The starting design was a 64-residue minibinder, modelled against an ASCH domain-containing protein from Enterococcus.

Target sequence: MNEQAKKYWKEFWQGEFPPTNVTAEQWGWEGTPMADELADLILKGIKTASCSSYDECLYYDEAPLSKIGSYTIVLNSKDEPVGIIKYTDMTVMPMNEVTEEIARAEGEGDLSYDYWYKVHKKFFRELLPQIGKEFYEEIPLAVERFELINAKEMS

Starting binder sequence: MSEEREERREELRRQLERALRLAKRASEAYDRLPDSDPEDRAYLRAALRNASQEIRRIRRRLAR

Here is the predicted structure of the unmutated complex.
Amino acid sequence: MNEQAKKYWKEFWQGEFPPTNVTAEQWGWEGTPMADELADLILKGIKTASCSSYDECLYYDEAPLSKIGSYTIVLNSKDEPVGIIKYTDMTVMPMNEVTEEIARAEGEGDLSYDYWYKVHKKFFRELLPQIGKEFYEEIPLAVERFELINAKEMS
Amino acid sequence: MSEEREERREELRRQLERALRLAKRASEAYDRLPDSDPEDRAYLRAALRNASQEIRRIRRRLAR
């Protein structure tokens, strides 16, 4: 974590021992307007979920279930802390069992399931062959849920 | 370092290089689309988010 994120983390837990299960990350692509856009969706409570390929997690020896109860400091495109999220749930489910509520919680586009499905189907059809897998309607997704714990006041 | 470990690390390095190239192309396309089709913009956003996660995963794996 950079020094600004360390200072912010320490200040937020003032009077308590800060948890050690924390990361600091820009969402989307680092140093670009996308990081600001995704941070804004999180800060407004529009984005409260993230879906990824469970096959990809296993391919890279990741343990997504271990994220429950952990924290992420959300950074803007300038690497400045703007908020804190806490992961509250992780479920592995078939892609065709993703609900309208989950699709809306991803915060993308018009927030509809049809939009979410179209975008993610196209993406996973391109991603999965790269790890020796193929797309099918029931591919396992890691569905992560999180809540905004603090929005760093900017003004 | 075992032969198996070095082969896996080389594979990870190739995957990292590919992911960085794709992310660079997607980022450039994303910057050019602010006034275009919302579906294409959202697709590029999702692609970049997943590429960022993949790159982080590869880097963590290489650090082990």
């Amino acid at each position: 974590m950079n020094e600004q994120a360390k200072k912010y983390w320490k200040e937020f837990w003032q009077g308590e021992f800060p948890p050690t299960n924390v990361t600091a990350e820009q969402w989307g692509w680092e140093g670009t307007p996308m990081a600001d856009e995704l941070a804004d969706l999180i800060l407004k409570g529009i984005k409260t979920a993230s879906c990824s390929s469970y096959d990809e997690c296993l391919y890279y020896d990741e343990a997504p279930l271990s994220k429950i109860g952990s924290y992420t400091i959300v950074l803007n495109s300038k690497d400045e802390p703007v908020g804190i999220i806490k992961y509250t749930d992780m479920t592995v489910m078939p892609m065709n069992e993703v609900t309208e509520e989950i699709a809306r919680a991803e915060g993308e586009g018009d927030l509809s399931y049809d939009y979410w499905y179209k975008v993610h189907k196209k993406f996973f059809r391109e991603l999965l062959p790269q790890i020796g897998k193929e797309f099918y309607e029931e591919i396992p997704l890691a569905v992560e849920r999180f809540e905004l714990i603090n929005a760093k006041e900017m003004s | 370092m075992s032969e198996e470990r070095e082969e896996r690390r080389e594979e990870l390095r190739r995957q990292l290089e590919r992911a960085l190239r794709l992310a660079k192309r997607a980022s450039e396309a994303y910057d050019r689309l602010p006034d275009s089709d919302p579906e294409d913009r959202a697709y590029l956003r999702a692609a970049l988010r997943n590429a960022s996660q993949e790159i982080r995963r590869i880097r963590r794996r290489l650090a082990r």

The binder had two helices, and the second made most of the contacts. Its early turns lay against target Tyr115, Lys118 and Phe123, its middle passed Trp29 and Met34, and its arginine-rich end met Tyr60 and neighbouring acidic residues. The first helix also reached target Tyr59, Trp29 and Glu37. All structures and outcomes described here were computed rather than measured. In each round, substitutions were made in the best binder so far, the incumbent, and compared with it.

## Round 1: Arg18 and Leu44

Arg18→Ser + Leu44→Phe altered binder residues that only grazed target Gln130 and Met34, respectively. Predicted binding was preserved, and the starting design remained the incumbent. The variant could not be placed reliably on the target, so its contacts offered no explanation.

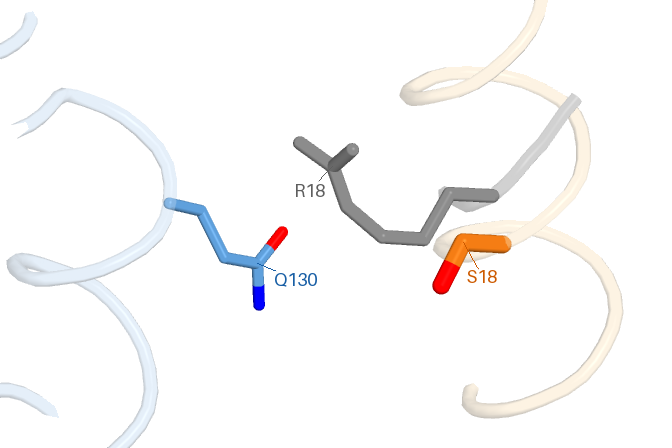
Arg18→Ser near target Gln130, with the old side chain in gray, the new one in orange and target residues in blue. Dashes in these pictures mark polar contacts in a single prediction; the discussion ignores those that don't recur across predictions.

## Round 2: Glu11 and Leu22

Before Glu11→Pro + Leu22→Tyr, the glutamate hydrogen-bonded to target Tyr59 and the leucine brushed Gln130. The pair was expected to leave affinity intact and was not adopted. Pro11 made no stable contact, while Tyr22 hydrogen-bonded to target Glu126, perhaps offsetting the loss.

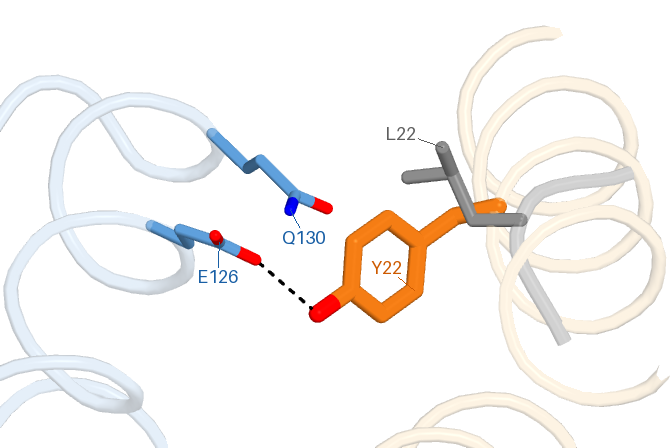
Leu22→Tyr beside target Glu126 and Gln130.

## Round 3: Leu20 and Arg57

Leu20→Gln + Arg57→Leu replaced a leucine at the edge of target Trp29 and an arginine that paired with Glu56 and lay against Tyr60 and Glu62. The modelled grip was about the same, and the incumbent stood. Gln20 remained peripheral, while Leu57 packed against all the arginine's partners, suggesting that packing could substitute for charge here.

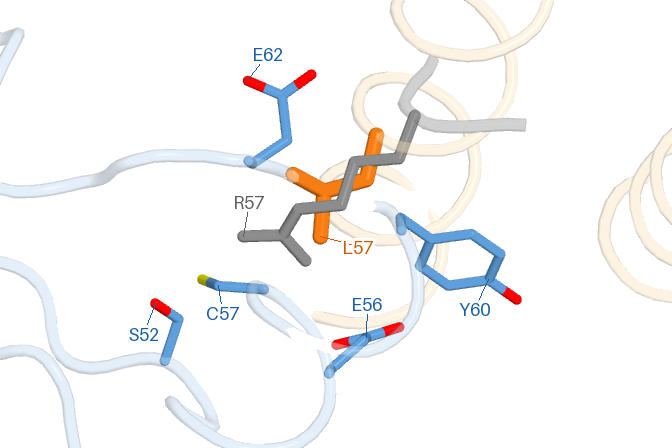
Arg57→Leu among target Glu56, Tyr60 and Glu62.

## Round 4: Gln15 and Tyr43

Gln15→Leu + Tyr43→Gln changed a hydrogen-bond partner of target Tyr59 and a ring that rested on Lys122 and Phe123 while bonding to Glu126. The variant was predicted to bind no differently and was set aside. Its pose was too uncertain to show what replaced these contacts.

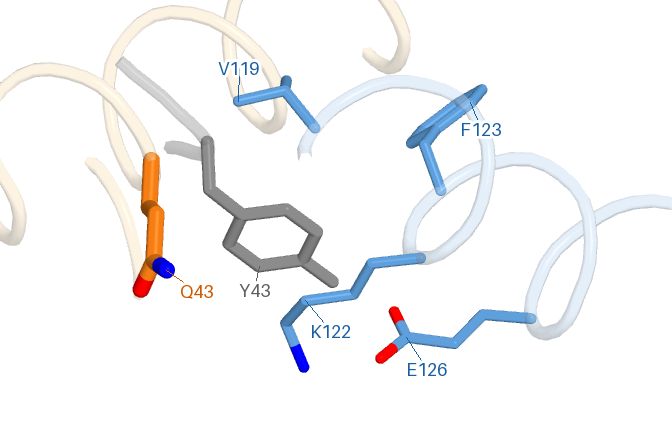
Tyr43→Gln near target Lys122, Phe123 and Glu126.

## Round 5: Arg45 and Ser52

In Arg45→Leu + Ser52→Trp, the original arginine lay on target Met34 and formed salt bridges with Glu37 and Glu108; the serine hydrogen-bonded to the Gly28 backbone. The variant lost predicted affinity and was discarded. No dependable pose emerged. Tryptophan may have crowded the target backbone, or leucine may have suited its acidic surroundings poorly, but neither was tested alone.

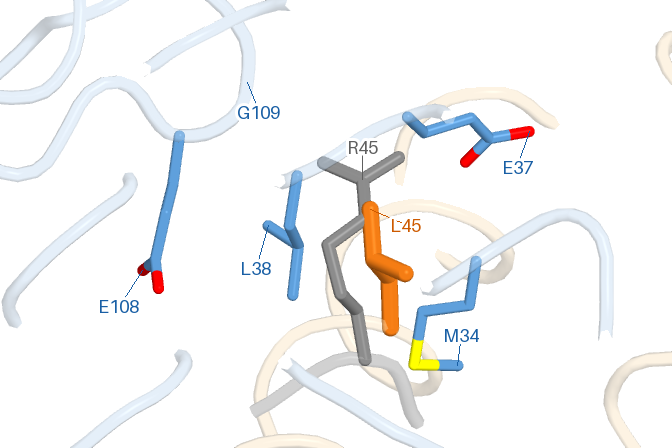
Arg45→Leu near target Met34, Glu37 and Glu108.

## Round 6: Arg49 and Asn50

Arg49→Lys + Asn50→Ile involved an arginine that bonded to target Ser50, His120 and Glu106, close to the like-charged Lys47, and an asparagine resting on Phe123. Computed binding was preserved, leaving the incumbent in place. The new side chains could not be located with confidence.

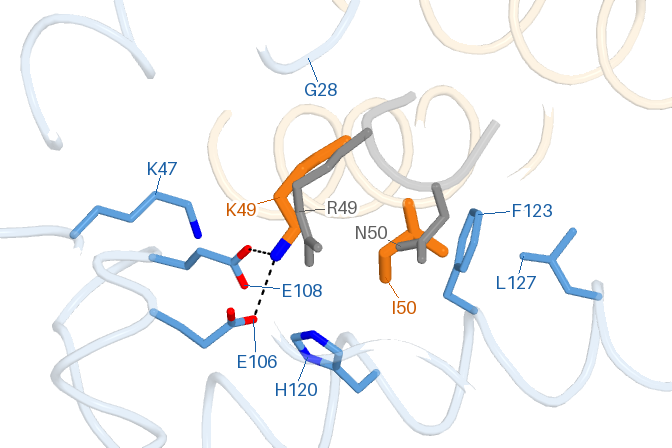
Arg49→Lys + Asn50→Ile near target Glu106, His120 and Phe123.

## Round 7: Tyr43 and Ala46

Tyr43→Glu + Ala46→Phe replaced the ring on target Lys122 and Phe123, along with an alanine that scarcely reached Val119 and Phe123. Affinity was expected to remain intact, and neither change was kept. Glu43 formed a salt bridge with target Lys122, and Phe46 packed on Val119, His120 and Phe123. These gains may have balanced the lost tyrosine contacts.

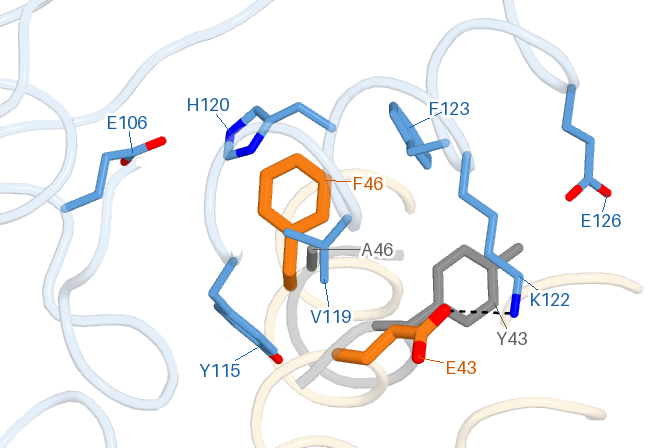
Tyr43→Glu + Ala46→Phe against target Val119, His120, Lys122 and Phe123.

## Round 8: Ser27

Ser27→Ala removed the hydroxyl from a residue in marginal contact with target Trp29 and Thr32. In the model this binder gripped about as well, and the incumbent was retained. Ala27 settled against the tryptophan, apparently too small a contact to matter.

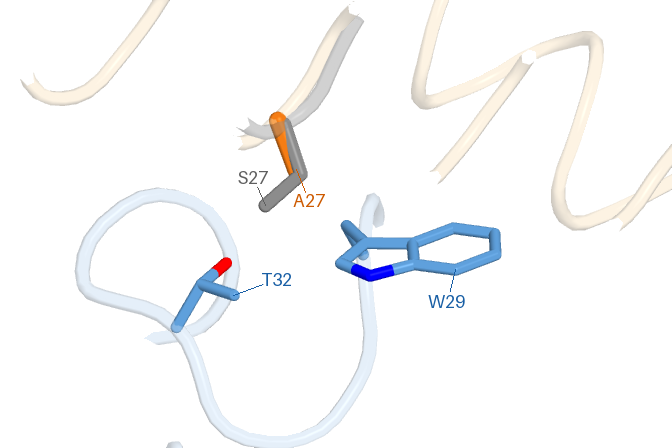
Ser27→Ala beside target Trp29 and Thr32.

## Round 9: Glu11 and Arg18

Glu11→Gln + Arg18→Trp revisited the glutamate bonded to target Tyr59 and the arginine skirting Gln130. The prediction was that it would bind no differently, so it was not carried forward. Without a reliable pose, the result could not be traced to contacts.

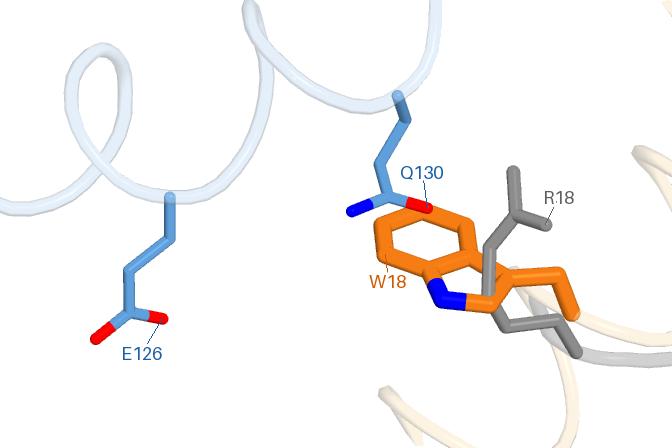
Arg18→Trp near target Glu126 and Gln130.

## Round 10: Ala42 and Leu48

Ala42→Arg + Leu48→Val changed residues lying against target Tyr115 and against Trp29 and Met34, respectively. The variant kept its predicted affinity without displacing the incumbent. Arg42 reached target Gly109 and hydrogen-bonded through its backbone to Tyr115. Val48 retained the leucine's partners, suggesting that a shorter hydrophobic side chain sufficed.

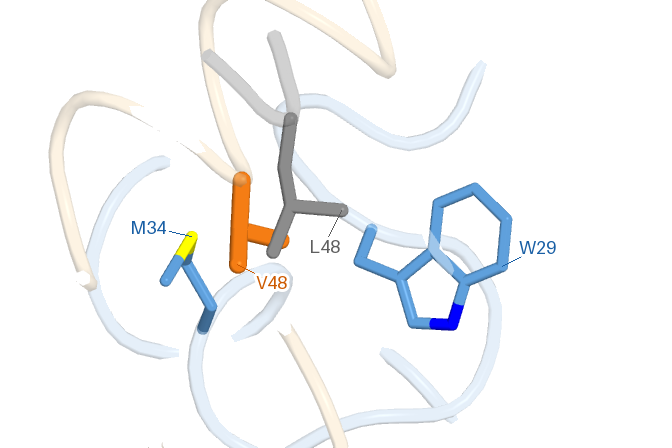
Leu48→Val against target Trp29 and Met34.

## Round 11: Arg60

Arg60→Lys altered the binder's side of a salt bridge with target Glu62. Modelled binding was preserved, and the arginine stayed. Lys60 found no steady partner, but binder Arg57 now paired with Glu62, possibly compensating.

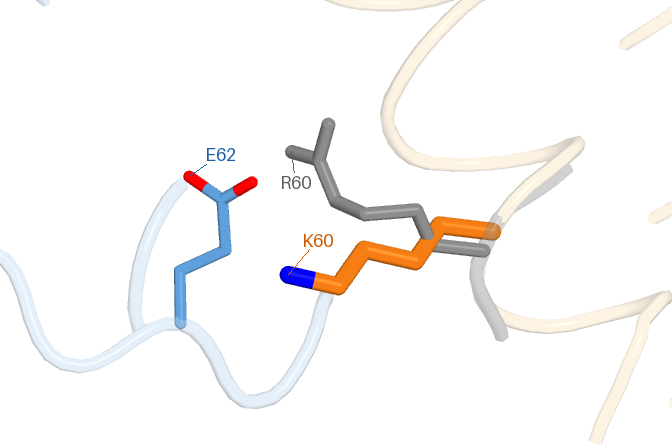
Arg60→Lys near target Glu62.

## Round 12: Ala42

Ala42→Tyr enlarged a residue that packed only on target Tyr115. The substitution was expected to raise affinity, and the variant became the incumbent. Tyr42 lay against target Glu108, Tyr115, Val119 and His120. The ring probably filled a hollow that alanine had left empty, outweighing lost contacts between the first helix and target Tyr59 and Tyr60.

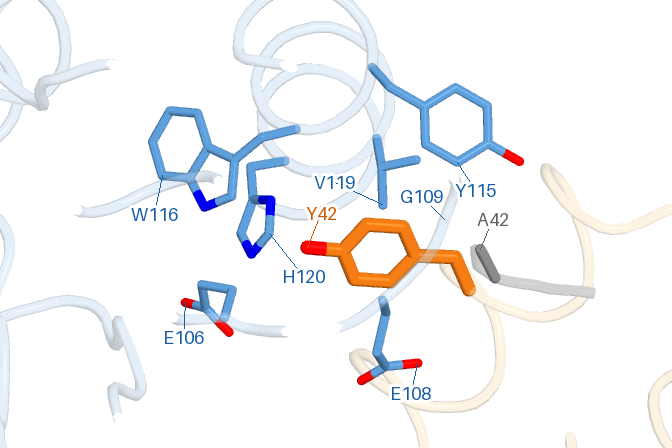
Ala42→Tyr among target Glu108, Tyr115, Val119 and His120.

## Round 13: Ala23 and Glu54

Ala23→Gly + Glu54→Gln changed an alanine on target Trp29 and a glutamate that packed on and hydrogen-bonded to Tyr60, close to the like-charged Glu56. This binder was predicted to grip better, and both substitutions were carried forward. Gly23 largely withdrew from the tryptophan, which binder Ser27 now packed against. Gln54 kept the tyrosine contacts without the negative charge. Relief of repulsion was a plausible cause, although the changes were not separated.

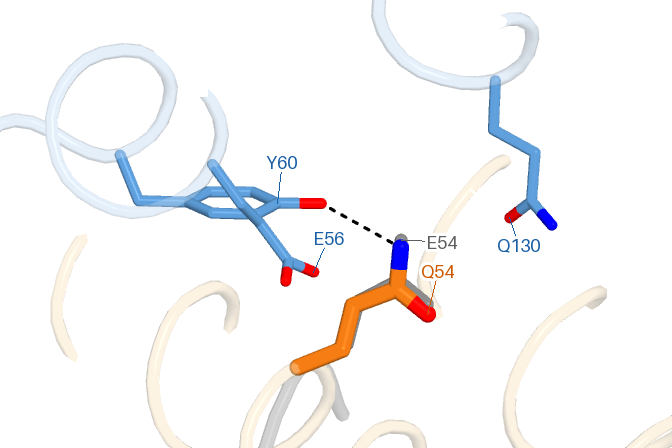
Glu54→Gln beside target Glu56 and Tyr60.

## Round 14: Glu39 and Leu48

Before Glu39→Leu + Leu48→Ala, the glutamate lay on target Tyr115 and Lys118, forming a salt bridge with the latter, and the leucine touched Trp29 and Met34. The computed result was better binding, giving a new incumbent. Leu39 kept the packing without the salt bridge, Ala48 retained only Met34, and binder Tyr42 reached target Trp116. Leucine may have suited the tyrosine ring and lysine stem, or the smaller alanine may have let the helix settle.

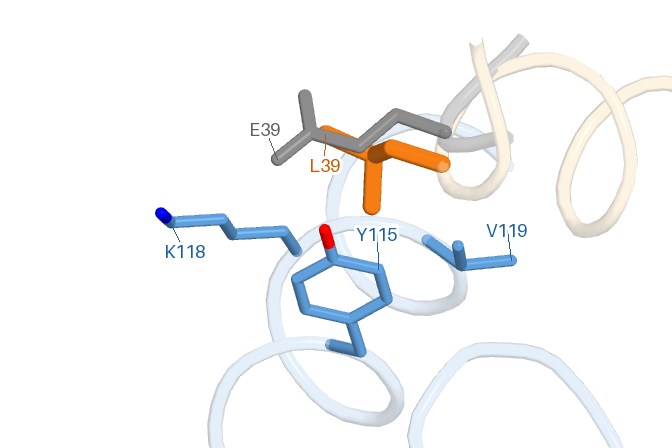
Glu39→Leu against target Tyr115 and Lys118.

## Round 15: Tyr42

Tyr42→Arg replaced the ring lodged among target Glu108, Gly109, Trp116, Val119 and His120. The variant lost predicted affinity, and tyrosine was retained. Arg42 formed salt bridges with target Glu108 and Asp110 but no longer packed on Trp116, Val119 or His120. Together with round 10, this suggested that filling the hollow mattered more than pairing with nearby charges.

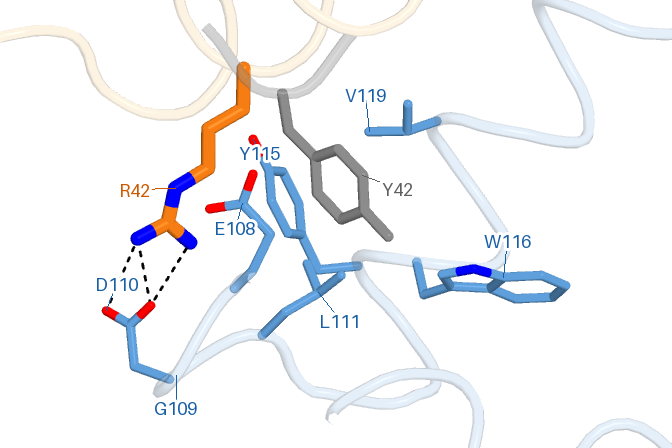
Tyr42→Arg near target Glu108, Asp110, Tyr115 and Trp116.

## Round 16: Ala46 and Arg57

Ala46→Val + Arg57→Lys changed the alanine just short of target Val119 and Phe123, and the arginine that lay on Tyr60 and paired with Glu56 and Glu62. Predicted binding was enhanced, and this variant took over as incumbent. Val46 packed on both hydrophobic residues, while Lys57 stayed against Tyr60 and Glu62 without salt bridges. Closer hydrophobic packing may have been responsible, but neither substitution was isolated.

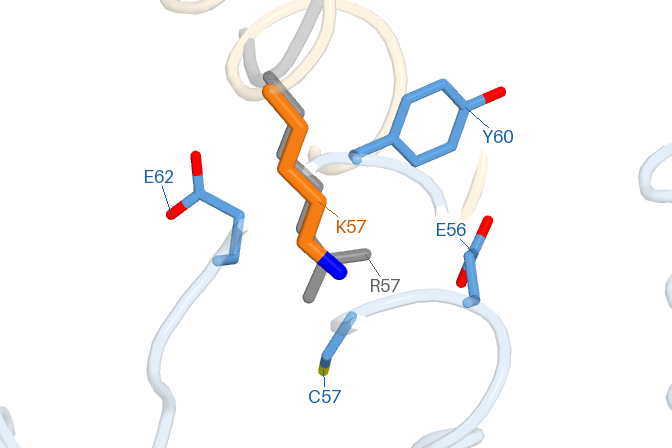
Arg57→Lys near target Glu56, Tyr60 and Glu62.

## Round 17: Arg45 and Arg60

Arg45→Ser + Arg60→Lys replaced arginines that paired with target Glu108 and Glu62, respectively; the former also lay on Met34 and Leu38. The pair was expected to leave affinity intact and was not adopted. Ser45 hydrogen-bonded to target Glu108, and Lys60 kept its salt bridge. A small polar residue thus seemed adequate at position 45, so lost charge alone was a doubtful explanation for round 5.

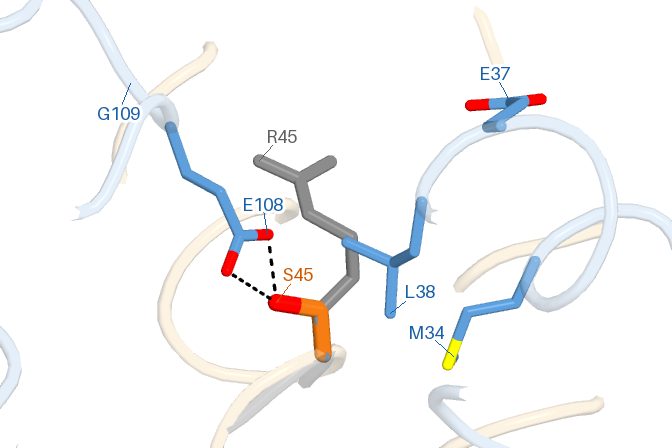
Arg45→Ser near target Met34, Leu38 and Glu108.

## Round 18: Arg60 and Arg61

Arg60→Lys + Arg61→Val changed the partner of target Glu62 and a neighbour that skimmed Tyr59, Tyr60 and Asp61. The modelled grip was about the same, and the incumbent held. Lys60 maintained the salt bridge and Val61 packed on target Tyr60, while binder Arg56 switched from Glu25 to Glu62. Contacts appeared to be redistributed without net benefit.

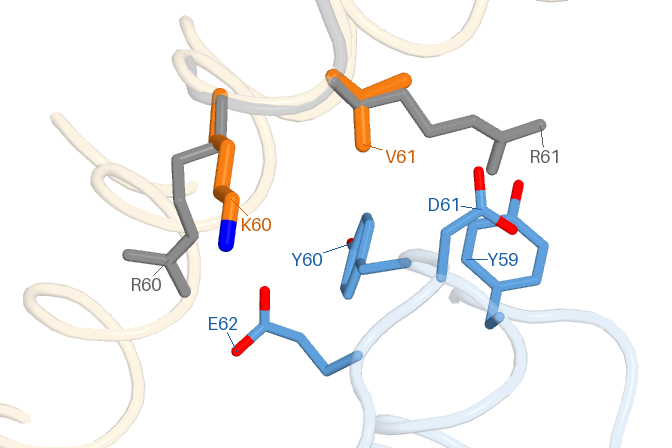
Arg60→Lys + Arg61→Val beside target Tyr59, Tyr60, Asp61 and Glu62.

## The final design and the target's preferences

The best design was that of round 16, carrying Ala23→Gly + Glu39→Leu + Ala42→Tyr + Ala46→Val + Leu48→Ala + Glu54→Gln + Arg57→Lys. It was predicted to bind far better than the starting design, with a confidently modelled interface.

Final binder sequence: MSEEREERREELRRQLERALRLGKRASEAYDRLPDSDPLDRYYLRVAARNASQQIRKIRRRLAR

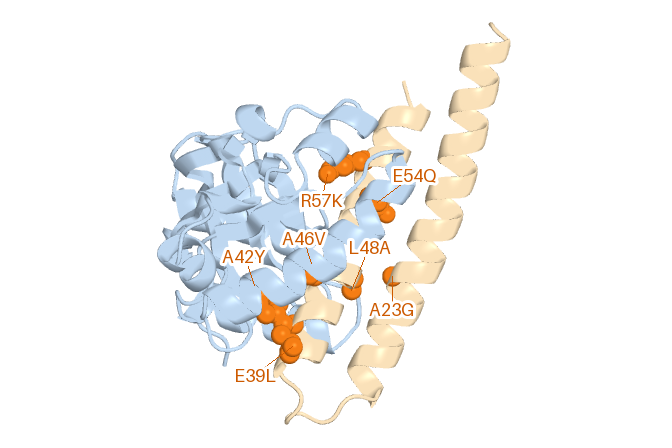
The final complex, with the target in pale blue, the binder in pale orange and the substituted side chains as orange spheres.

The predictions chiefly favoured close packing of the binder's second helix against the target surface from Tyr115 to Phe123. The clearest preference was for an aromatic ring at binder position 42, where tyrosine was the only substitution to help on its own. Leucine at 39 and valine at 46 extended this hydrophobic face, although each arrived with another substitution. Small residues at binder positions 23 and 48 were accommodated near target Trp29 and Met34.

Farther along, the favoured design placed a neutral amide at binder position 54 beside target Glu56, and packed Lys57 and Ile58 on Tyr60. Binder arginines at 45, 56, 60 and 64 met the target's acidic residues, though those at 45 and 60 proved replaceable in the models. The predictions argued against trading the ring at 42 for arginine, against combining leucine at 45 with tryptophan at 52 and, more tentatively, against a negative charge at 54.